Scientist: The target is an AAA+ ATPase domain-containing protein from Bacteroidota: MAKILGVQQFLSSKKKSMDFEGAWYDLLGRPALKGSWIIWGASGSGKTSFACRLCKYLTNFGRVAYNSLEEGDSLSLQRSFEDVNMMEVSGKLVLLDQMPMEELSEKLTMRKSWDIVLIDSIQYTGMNYTQYKRLRQKHPGKLFVFISHAKGSNPDGKVAEKVMYDSGCKIYVEGFRADAKSRYLDKGQEHKPFVIWEERASLYWGDQLYKSNMEE

The starting minibinder is: QPSYRILSARPFELAGKQYLLIFYQIARGRKRFSLYRYNAEKDRWMYLADGSDAAAILRALERYERRQ

Here is the predicted structure of the unmutated complex.
């Protein structure tokens, strides 16, 4: 049943937000600890490295599960976790080896469930948009971070594009740089892309390295 | 056996905040840095960044702090 709130009740309620710092604040501001985000980029863009760093950073704010739907428990993913020394956050992060989305949704109802779930990749979820909305509605206090393939500058496929429009943080990775459109920027905040690998991103972007293409 | 070994830990202060730069070796002998900030309210170190180049990490931090 939908919740009905008076204006005073609504305005007096406290909303959880994450006090991001540094390059994370510059990219995304102070996001709510709920809803959906999407990260997309081509193979070789730095997308997985960015997602792993974001995953590690998000452990500052809650318990995290990384659902590796596409690759599973793979050598490539293991090396990506090693590159960011994911052992430093082992008590706040678990890897899910290709957990089906229905099983994940059931586990998210449990008392010891995760606050934040990364899903790699949305193309392997088997969900249509109606099923995605139901997942969100069933778990309104959870943050879902979808990782997606790209087609050109957009997420690949109709479902991924619709999820992008529904997402509070829309993150495009290209040339070892993450750019974003975030609903959570502070008024007057200077928004800047996140540099994943300075040397390679500088070669790729040149003088455009710190100029956002998604938000002004 | 642990998958990593700490080689050095360098505390420092910038803009009135306490930071910790950890230099460590991970699997296959790779050497990396992690940057943390102390959160006094939560009494814990908050992970901020990592990489293979300490100078790059510190430059990014200094750029952020100058704008605050």
């Amino acid at each position: 049943m939908a919740k009905i709130l008076g204006v005073q009740q609504f305005l007096s309620s406290k909303k959880k937000s994450m006090d991001f710092e540094g390059a994370w604040y510059d990219l995304l501001g102070r996001p709510a600890l709920k809803g959906s985000w999407i990260i997309w980029g081509a193979s070789g863009s730095g997308k997985t490295s960015f997602a792993c760093r974001l995953c590690k950073y998000l452990t500052n704010f809650g318990r995290v599960a990384y659902n590796s739907l596409e690759e599973g428990d793979s050598l490539s993913l293991q090396r990506s976790f090693e590159d960011v020394n994911m052992m430093e956050v082992s008590g706040k992060l678990v890897l899910l080896d290709q957990m089906p989305m229905e099983e994940l949704s059931e586990k998210l109802t449990m008392r010891k469930s995760w606050d934040i779930v990364l899903i790699d990749s949305i193309q392997y979820t088997g969900m249509n948009y109606t099923q995605y909305k139901r997942l969100r509605q069933k778990h309104p206090g959870k943050l879902f971070v979808f990782i997606s393939h790209a087609k050109g500058s957009n997420p690949d496929g109709k479902v991924a594009e619709k999820v992008m429009y529904d997402s509070g943080c829309k993150i495009y990775v290209e040339g070892f740089r993450a750019d974003a459109k975030s609903r959570y920027l502070d008024k007057g905040q200077e928004h800047k892309p996140f540099v994943i690998w300075e040397e390679r991103a500088s070669l790729y972007w040149g003088d455009q390295l710190y100029k956002s293409n998604m938000e002004e | 056996q642990p998958s990593y070994r700490i080689l050095s830990a360098r505390p420092f202060e910038l803009a009135g905040k306490q930071y910790l730069l950890i230099f460590y070796q991970i699997a296959r002998g790779r050497k990396r840095f992690s940057l943390y900030r102390y959160n006094a309210e939560k009494d814990r170190w908050m992970y901020l960044a990592d990489g293979s180049d300490a100078a790059a990490i510190l430059r990014a931090l200094e750029r952020y702090e100058r704008r605050q």

Colleague: All structures here are models of the binder with its target, and the binding outcomes are predicted from them, not measured.

Scientist: What does R37T+R63P do? The binder's Arg37 forms a salt bridge with target Glu21, and its helical Arg63 hydrogen-bonds to target Tyr210.

Colleague: Predicted binding is greatly reduced, so the starting sequence remains the working design. The variant cannot be placed reliably on the target. Threonine cannot make the salt bridge and proline probably disrupts the helix; either could be responsible.

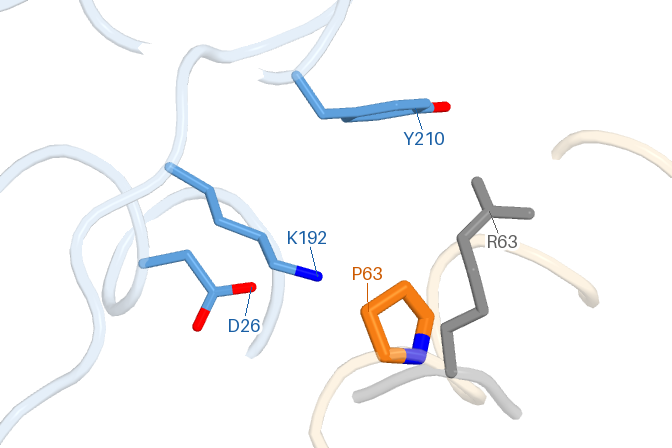
R63P is overlaid on the earlier pose, with the old side chain gray, the new one orange, and target Asp26, Lys192 and Tyr210 blue. Each close-up shows one of several predicted models, with close polar atoms joined by dashes; the description keeps to bonds found in a majority of the models.

Scientist: And S34N+A60S? Binder Ser34 hydrogen-bonds to target Glu88, while Ala60, in the binder's helix, has no stable contact.

Colleague: This variant comes out far ahead in the prediction and becomes the working design. Asn34 keeps the hydrogen bond and Ser60 finds no partner. Binder Tyr4 loses target Met87, and binder Arg32 loses a hydrogen bond to target Asp83, so the contacts don't explain the gain.

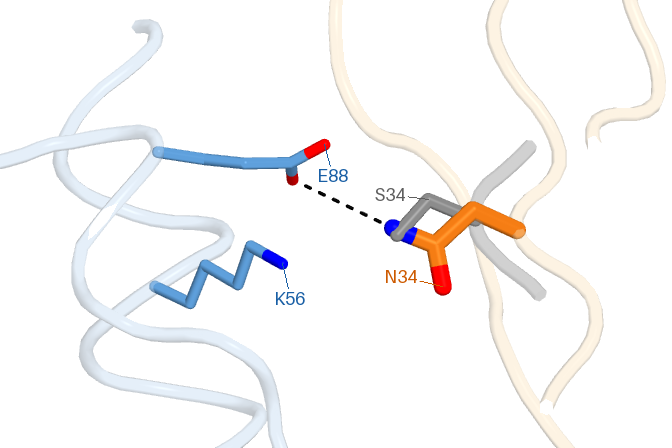
S34N is shown with target Lys56 and Glu88.

Scientist: What about D50Y+Y64H? Binder Asp50 pairs with target Arg53, and binder Tyr64 rests against target Glu21, Gly22 and Tyr25.

Colleague: Computed binding goes down sharply, with no dependable bound arrangement. Tyrosine lacks the charge that complements Arg53, and the smaller histidine may cover Tyr64's patch poorly. Their effects can't be separated.

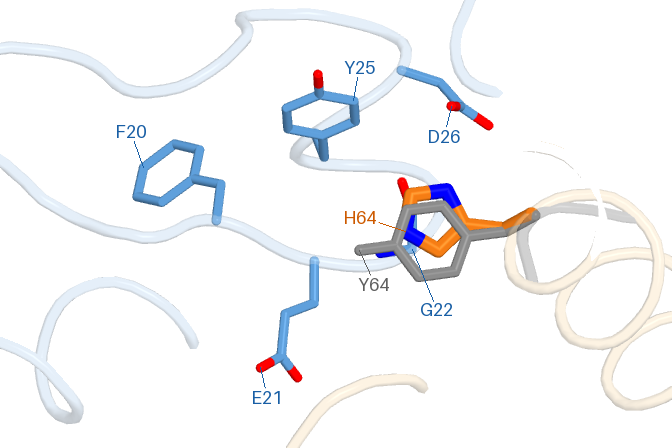
Y64H is superimposed on the earlier pose beside target Glu21, Gly22 and Tyr25.

Scientist: How does S52K+R63D fare? In the working design, neither loop residue Ser52 nor Arg63 consistently touches the target.

Colleague: Predicted binding is improved, and both mutations join the working design. Neither new residue makes a lasting contact. An effect on charge distribution or the binder's fold is possible, but the interface offers no direct explanation.

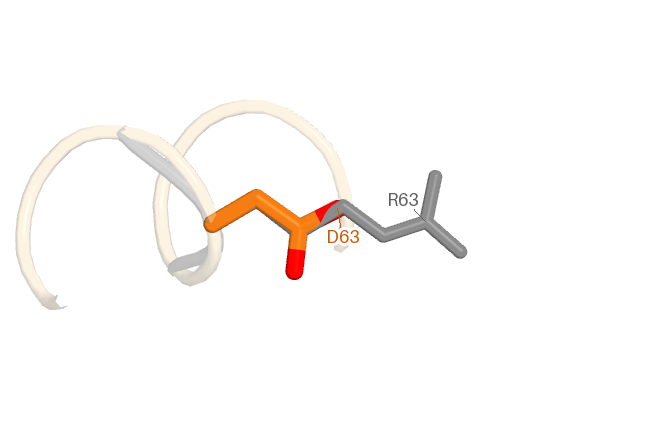
R63D is shown with no target residue near enough to draw.

Scientist: And Y47D+L48V, on the binder's fourth strand? Tyr47 lies against target Lys56 and Tyr57, and Leu48 against target Glu21. They also make backbone hydrogen bonds to target Asn60 and Trp24, respectively.

Colleague: The pair is predicted to be strongly deleterious, and the binder's placement becomes uncertain. Losing the aromatic ring and shortening the leucine probably removes packing that holds this strand against the target.

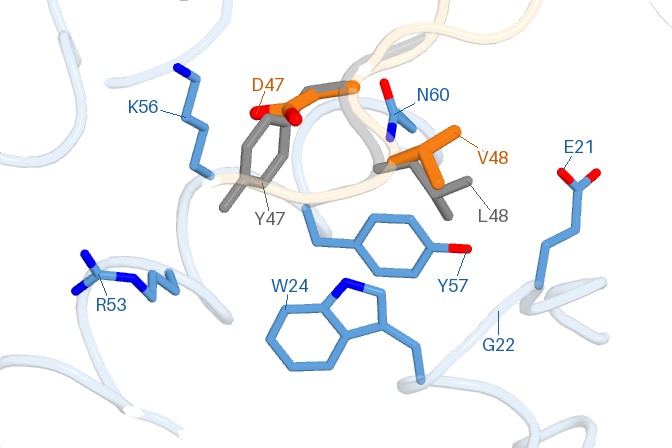
Y47D+L48V is overlaid on the earlier pose near target Glu21, Trp24, Lys56, Tyr57 and Asn60.

Scientist: What happens with R10T+N39R? Neither binder position has a regular target partner.

Colleague: Predicted binding is essentially unchanged, so the working design stays. Thr10 remains uninvolved, Arg39 hydrogen-bonds to the backbone of target Asn60, and binder Met46 reaches target Glu21. The added bond may do little more than replace one with water.

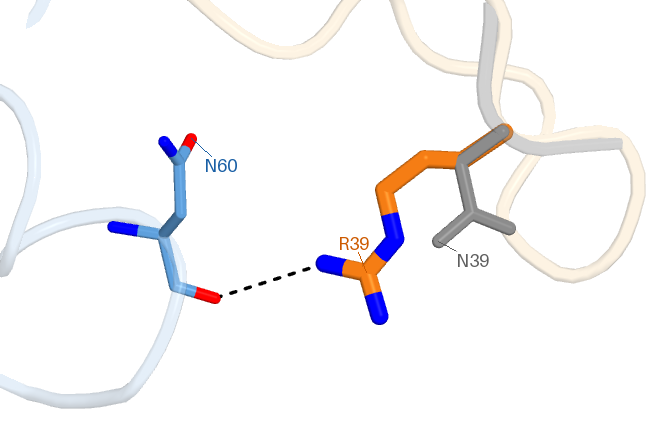
N39R appears beside target Asn60.

Scientist: Suppose the pair is N39R+M46F. Binder Asn39 is unengaged, while Met46 leans on target Asn60.

Colleague: That is predicted to be neutral and isn't kept. Arg39 now only grazes target Asp19 and Glu21. Phe46 meets Asn60 as methionine does, suggesting that a ring adds little there.

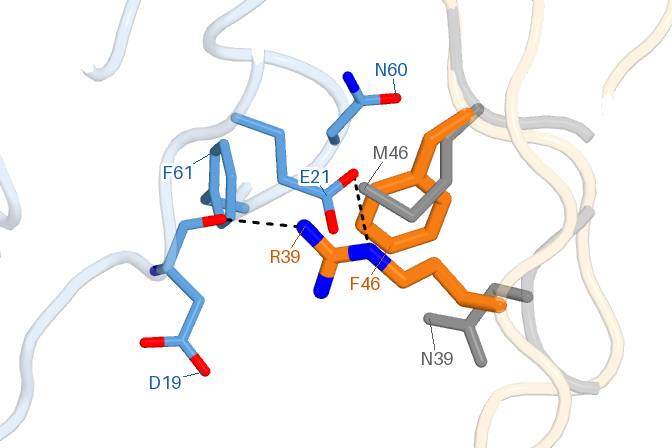
N39R+M46F is shown with target Asp19, Glu21, Asn60 and Phe61.

Scientist: What of Y36F+R37G? Binder Tyr36 sits against target Glu88 and hydrogen-bonds to it, while binder Arg37 lies along target Glu21 in a salt bridge.

Colleague: The variant comes out far behind in the prediction. Phe36 retains the packing without the hydrogen bond, and Gly37 loses Glu21. Both glutamates forfeit a polar partner, which likely matters, though glycine could also loosen the strand.

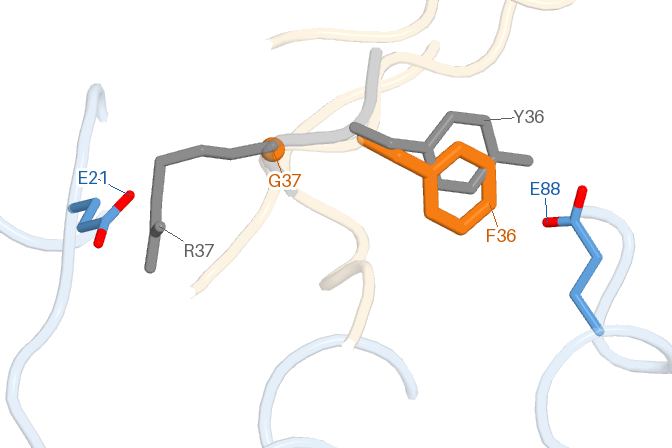
Y36F+R37G appears with target Glu21 and Glu88.

Scientist: And Y24F+R32Q? In the working design, Tyr24 hydrogen-bonds to target Glu88, and Arg32 touches target Asp83 and again bonds to its backbone.

Colleague: Computed binding holds about level, and neither mutation is kept. Phe24 rests on Glu88, Gln32 skims target Asp83, Val84 and Asn85, and binder Ile26 picks up Asn85. The lost hydrogen bonds seem dispensable, or the new packing compensates.

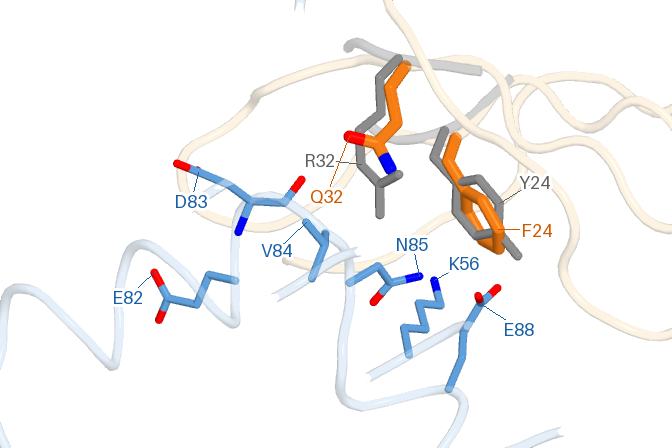
Y24F+R32Q is shown near target Asp83, Val84, Asn85 and Glu88.

Scientist: How about R28S+R32M? Besides Arg32's hold on Asp83, this changes binder Arg28, which forms salt bridges with target Glu82 and Asp83 while lying against target Arg79.

Colleague: It comes out about even in the prediction, leaving the working design in place. Ser28 disengages, Met32 brushes target Arg53 and Asp83, and binder Ile26 and Ala27 lose their packing. Relief from repulsion by Arg79 may offset the lost salt bridges.

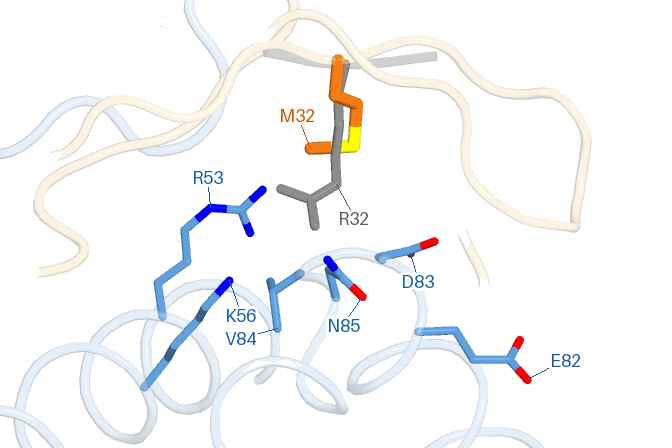
R32M appears with target Arg53, Asp83 and their neighbors.

Scientist: What does R32Q+K42A do? Binder Arg32 bonds to Asp83, and Lys42, in a binder loop, only just reaches target Asn60.

Colleague: Predicted binding is much the same, so this isn't carried forward. Ala42 is out of contact, Gln32 lightly touches target Asp83 and Val84, and binder Ile26 gains target Asn85. Neither positive charge appears essential.

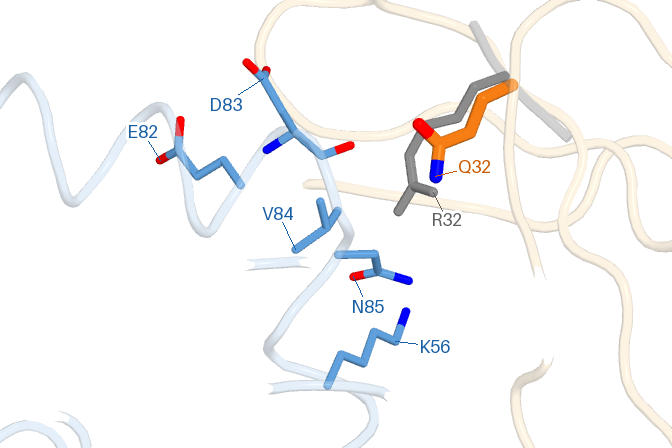
R32Q is shown beside target Asp83, Val84 and Asn85.

Scientist: And R32H+N34S? That replaces the same arginine at target Asp83 and reverts binder Asn34, which now only grazes target Lys56, Asn85 and Glu88.

Colleague: Computed binding goes down steeply. Yet His32 settles against target Val84 and Asn85, Ser34 hydrogen-bonds to Glu88, and binder Arg59 gains a salt bridge with target Glu198. Binder Tyr36 loses its packing against Glu88, but the contacts hardly explain the drop. Since other replacements of Arg32 are tolerated and Asn34 is part of the earlier large gain, I suspect the reversion, though no variant isolates it.

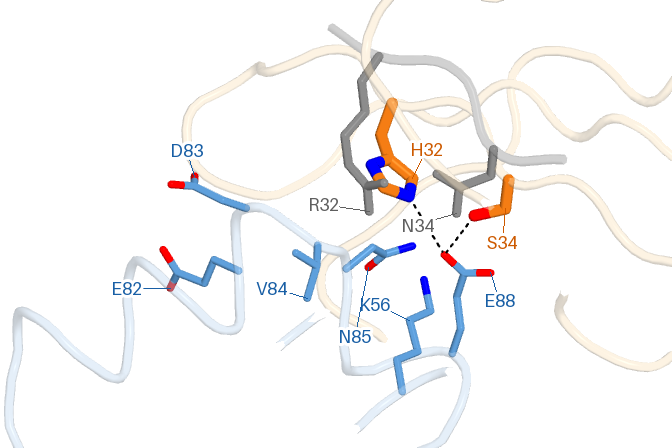
R32H+N34S appears with target Asp83, Val84, Asn85 and Glu88.

Scientist: What about A27H+R28Y? Binder Ala27 touches target Glu82, and Arg28 bridges target Glu82 and Asp83 beside Arg79.

Colleague: These mutations are predicted to be neutral and aren't adopted. His27 still touches Glu82, while Tyr28 has no lasting partner. Again, losing attraction and repulsion together may cancel out.

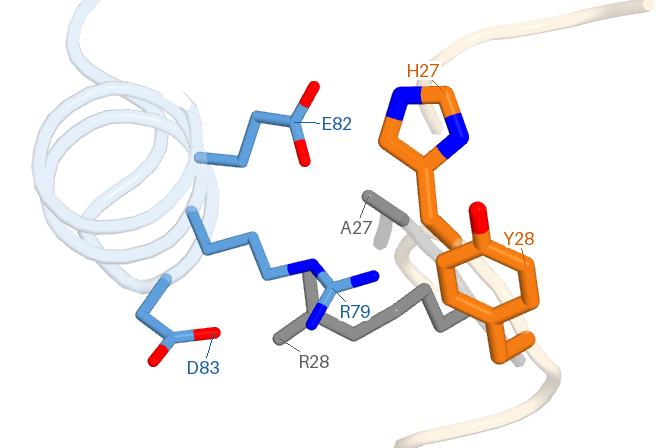
A27H+R28Y is shown with target Arg79, Glu82 and Asp83.

Scientist: How does I26T+Y64F compare? Binder Ile26 rests on target Asp83, and binder Tyr64 covers target Glu21, Gly22 and Tyr25.

Colleague: Predicted binding is reduced. Phe64 covers the same patch, but Thr26 loses contact and binder Ala27 leaves target Glu82. Poorer packing along that strand is a plausible cause, although tyrosine's missing hydroxyl may also count.

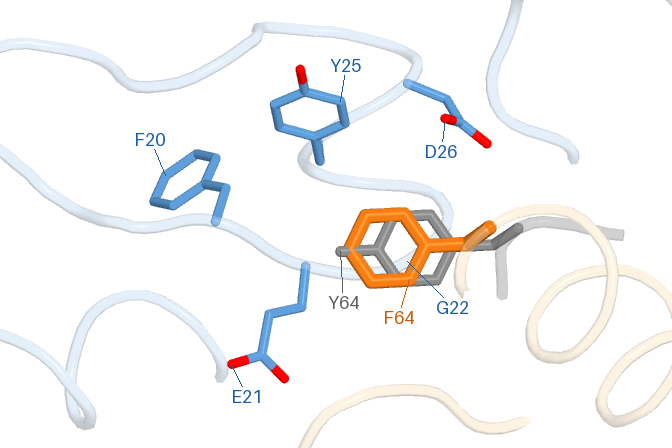
Y64F appears against target Glu21, Gly22 and Tyr25.

Scientist: And R32M+W45R? Binder Arg32 has its bond to target Asp83, while binder Trp45 has no consistent contact.

Colleague: Computed binding stays roughly level, so the working design stands. Arg45 forms a salt bridge with target Glu88, Met32 scarcely reaches Asp83, and binder Ile26 gains target Asn85. The cost of stripping water from the charges may absorb the bridge's benefit.

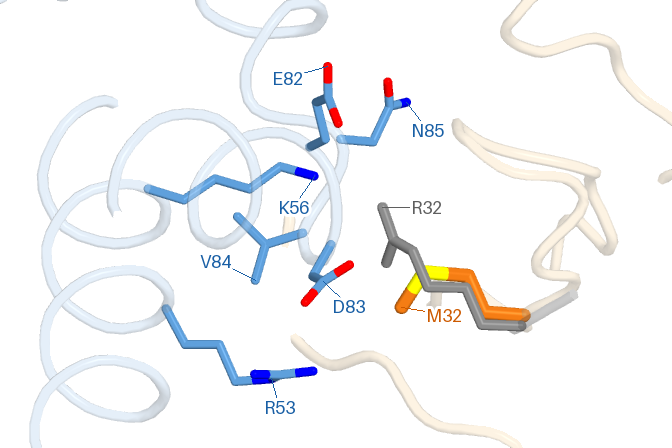
R32M is shown near target Asp83, Val84 and Asn85.

Scientist: Which design is best overall?

Colleague: The one carrying S34N+S52K+A60S+R63D, which comes out far ahead of the start in the prediction and has a confidently modeled interface: QPSYRILSARPFELAGKQYLLIFYQIARGRKRFNLYRYNAEKDRWMYLADGKDAAAILRSLEDYERRQ

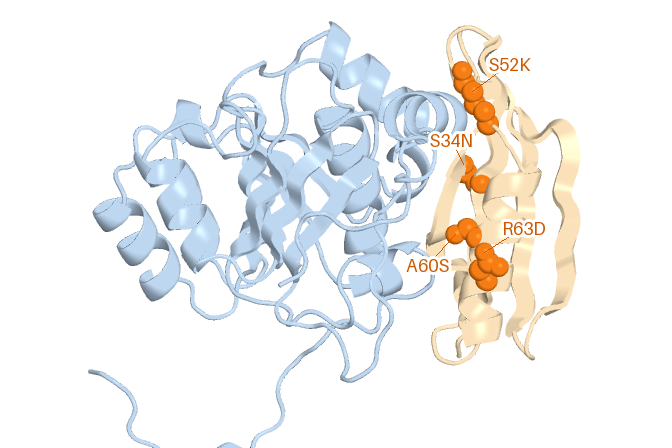
The final complex shows the target in pale blue and the binder in pale orange, with side chains changed from the start as orange spheres.

Scientist: So what does this target want from a binder?

Colleague: The predictions favor bulky binder side chains for packing: Tyr47 against target Lys56 and Tyr57, Leu48 against target Glu21, Tyr64 over target Gly22 and Tyr25, and Ile26 on target Asp83. They also favor complementary polar groups, with binder Arg37, Asp50 and Tyr36 facing target Glu21, Arg53 and Glu88, respectively. Binder Asn34 with Ser60, and Lys52 with Asp63, are preferred for reasons the contacts don't reveal. Because the mutations come in pairs, each individual role is an inference.

Binder positions 28 and 32 accept several substitutions, and extra polar contacts from positions 39 and 45 bring no evident gain. The predictions argue against shrinking the packing residues, removing the charges at 37 and 50, or putting proline in the helix or glycine in the third strand.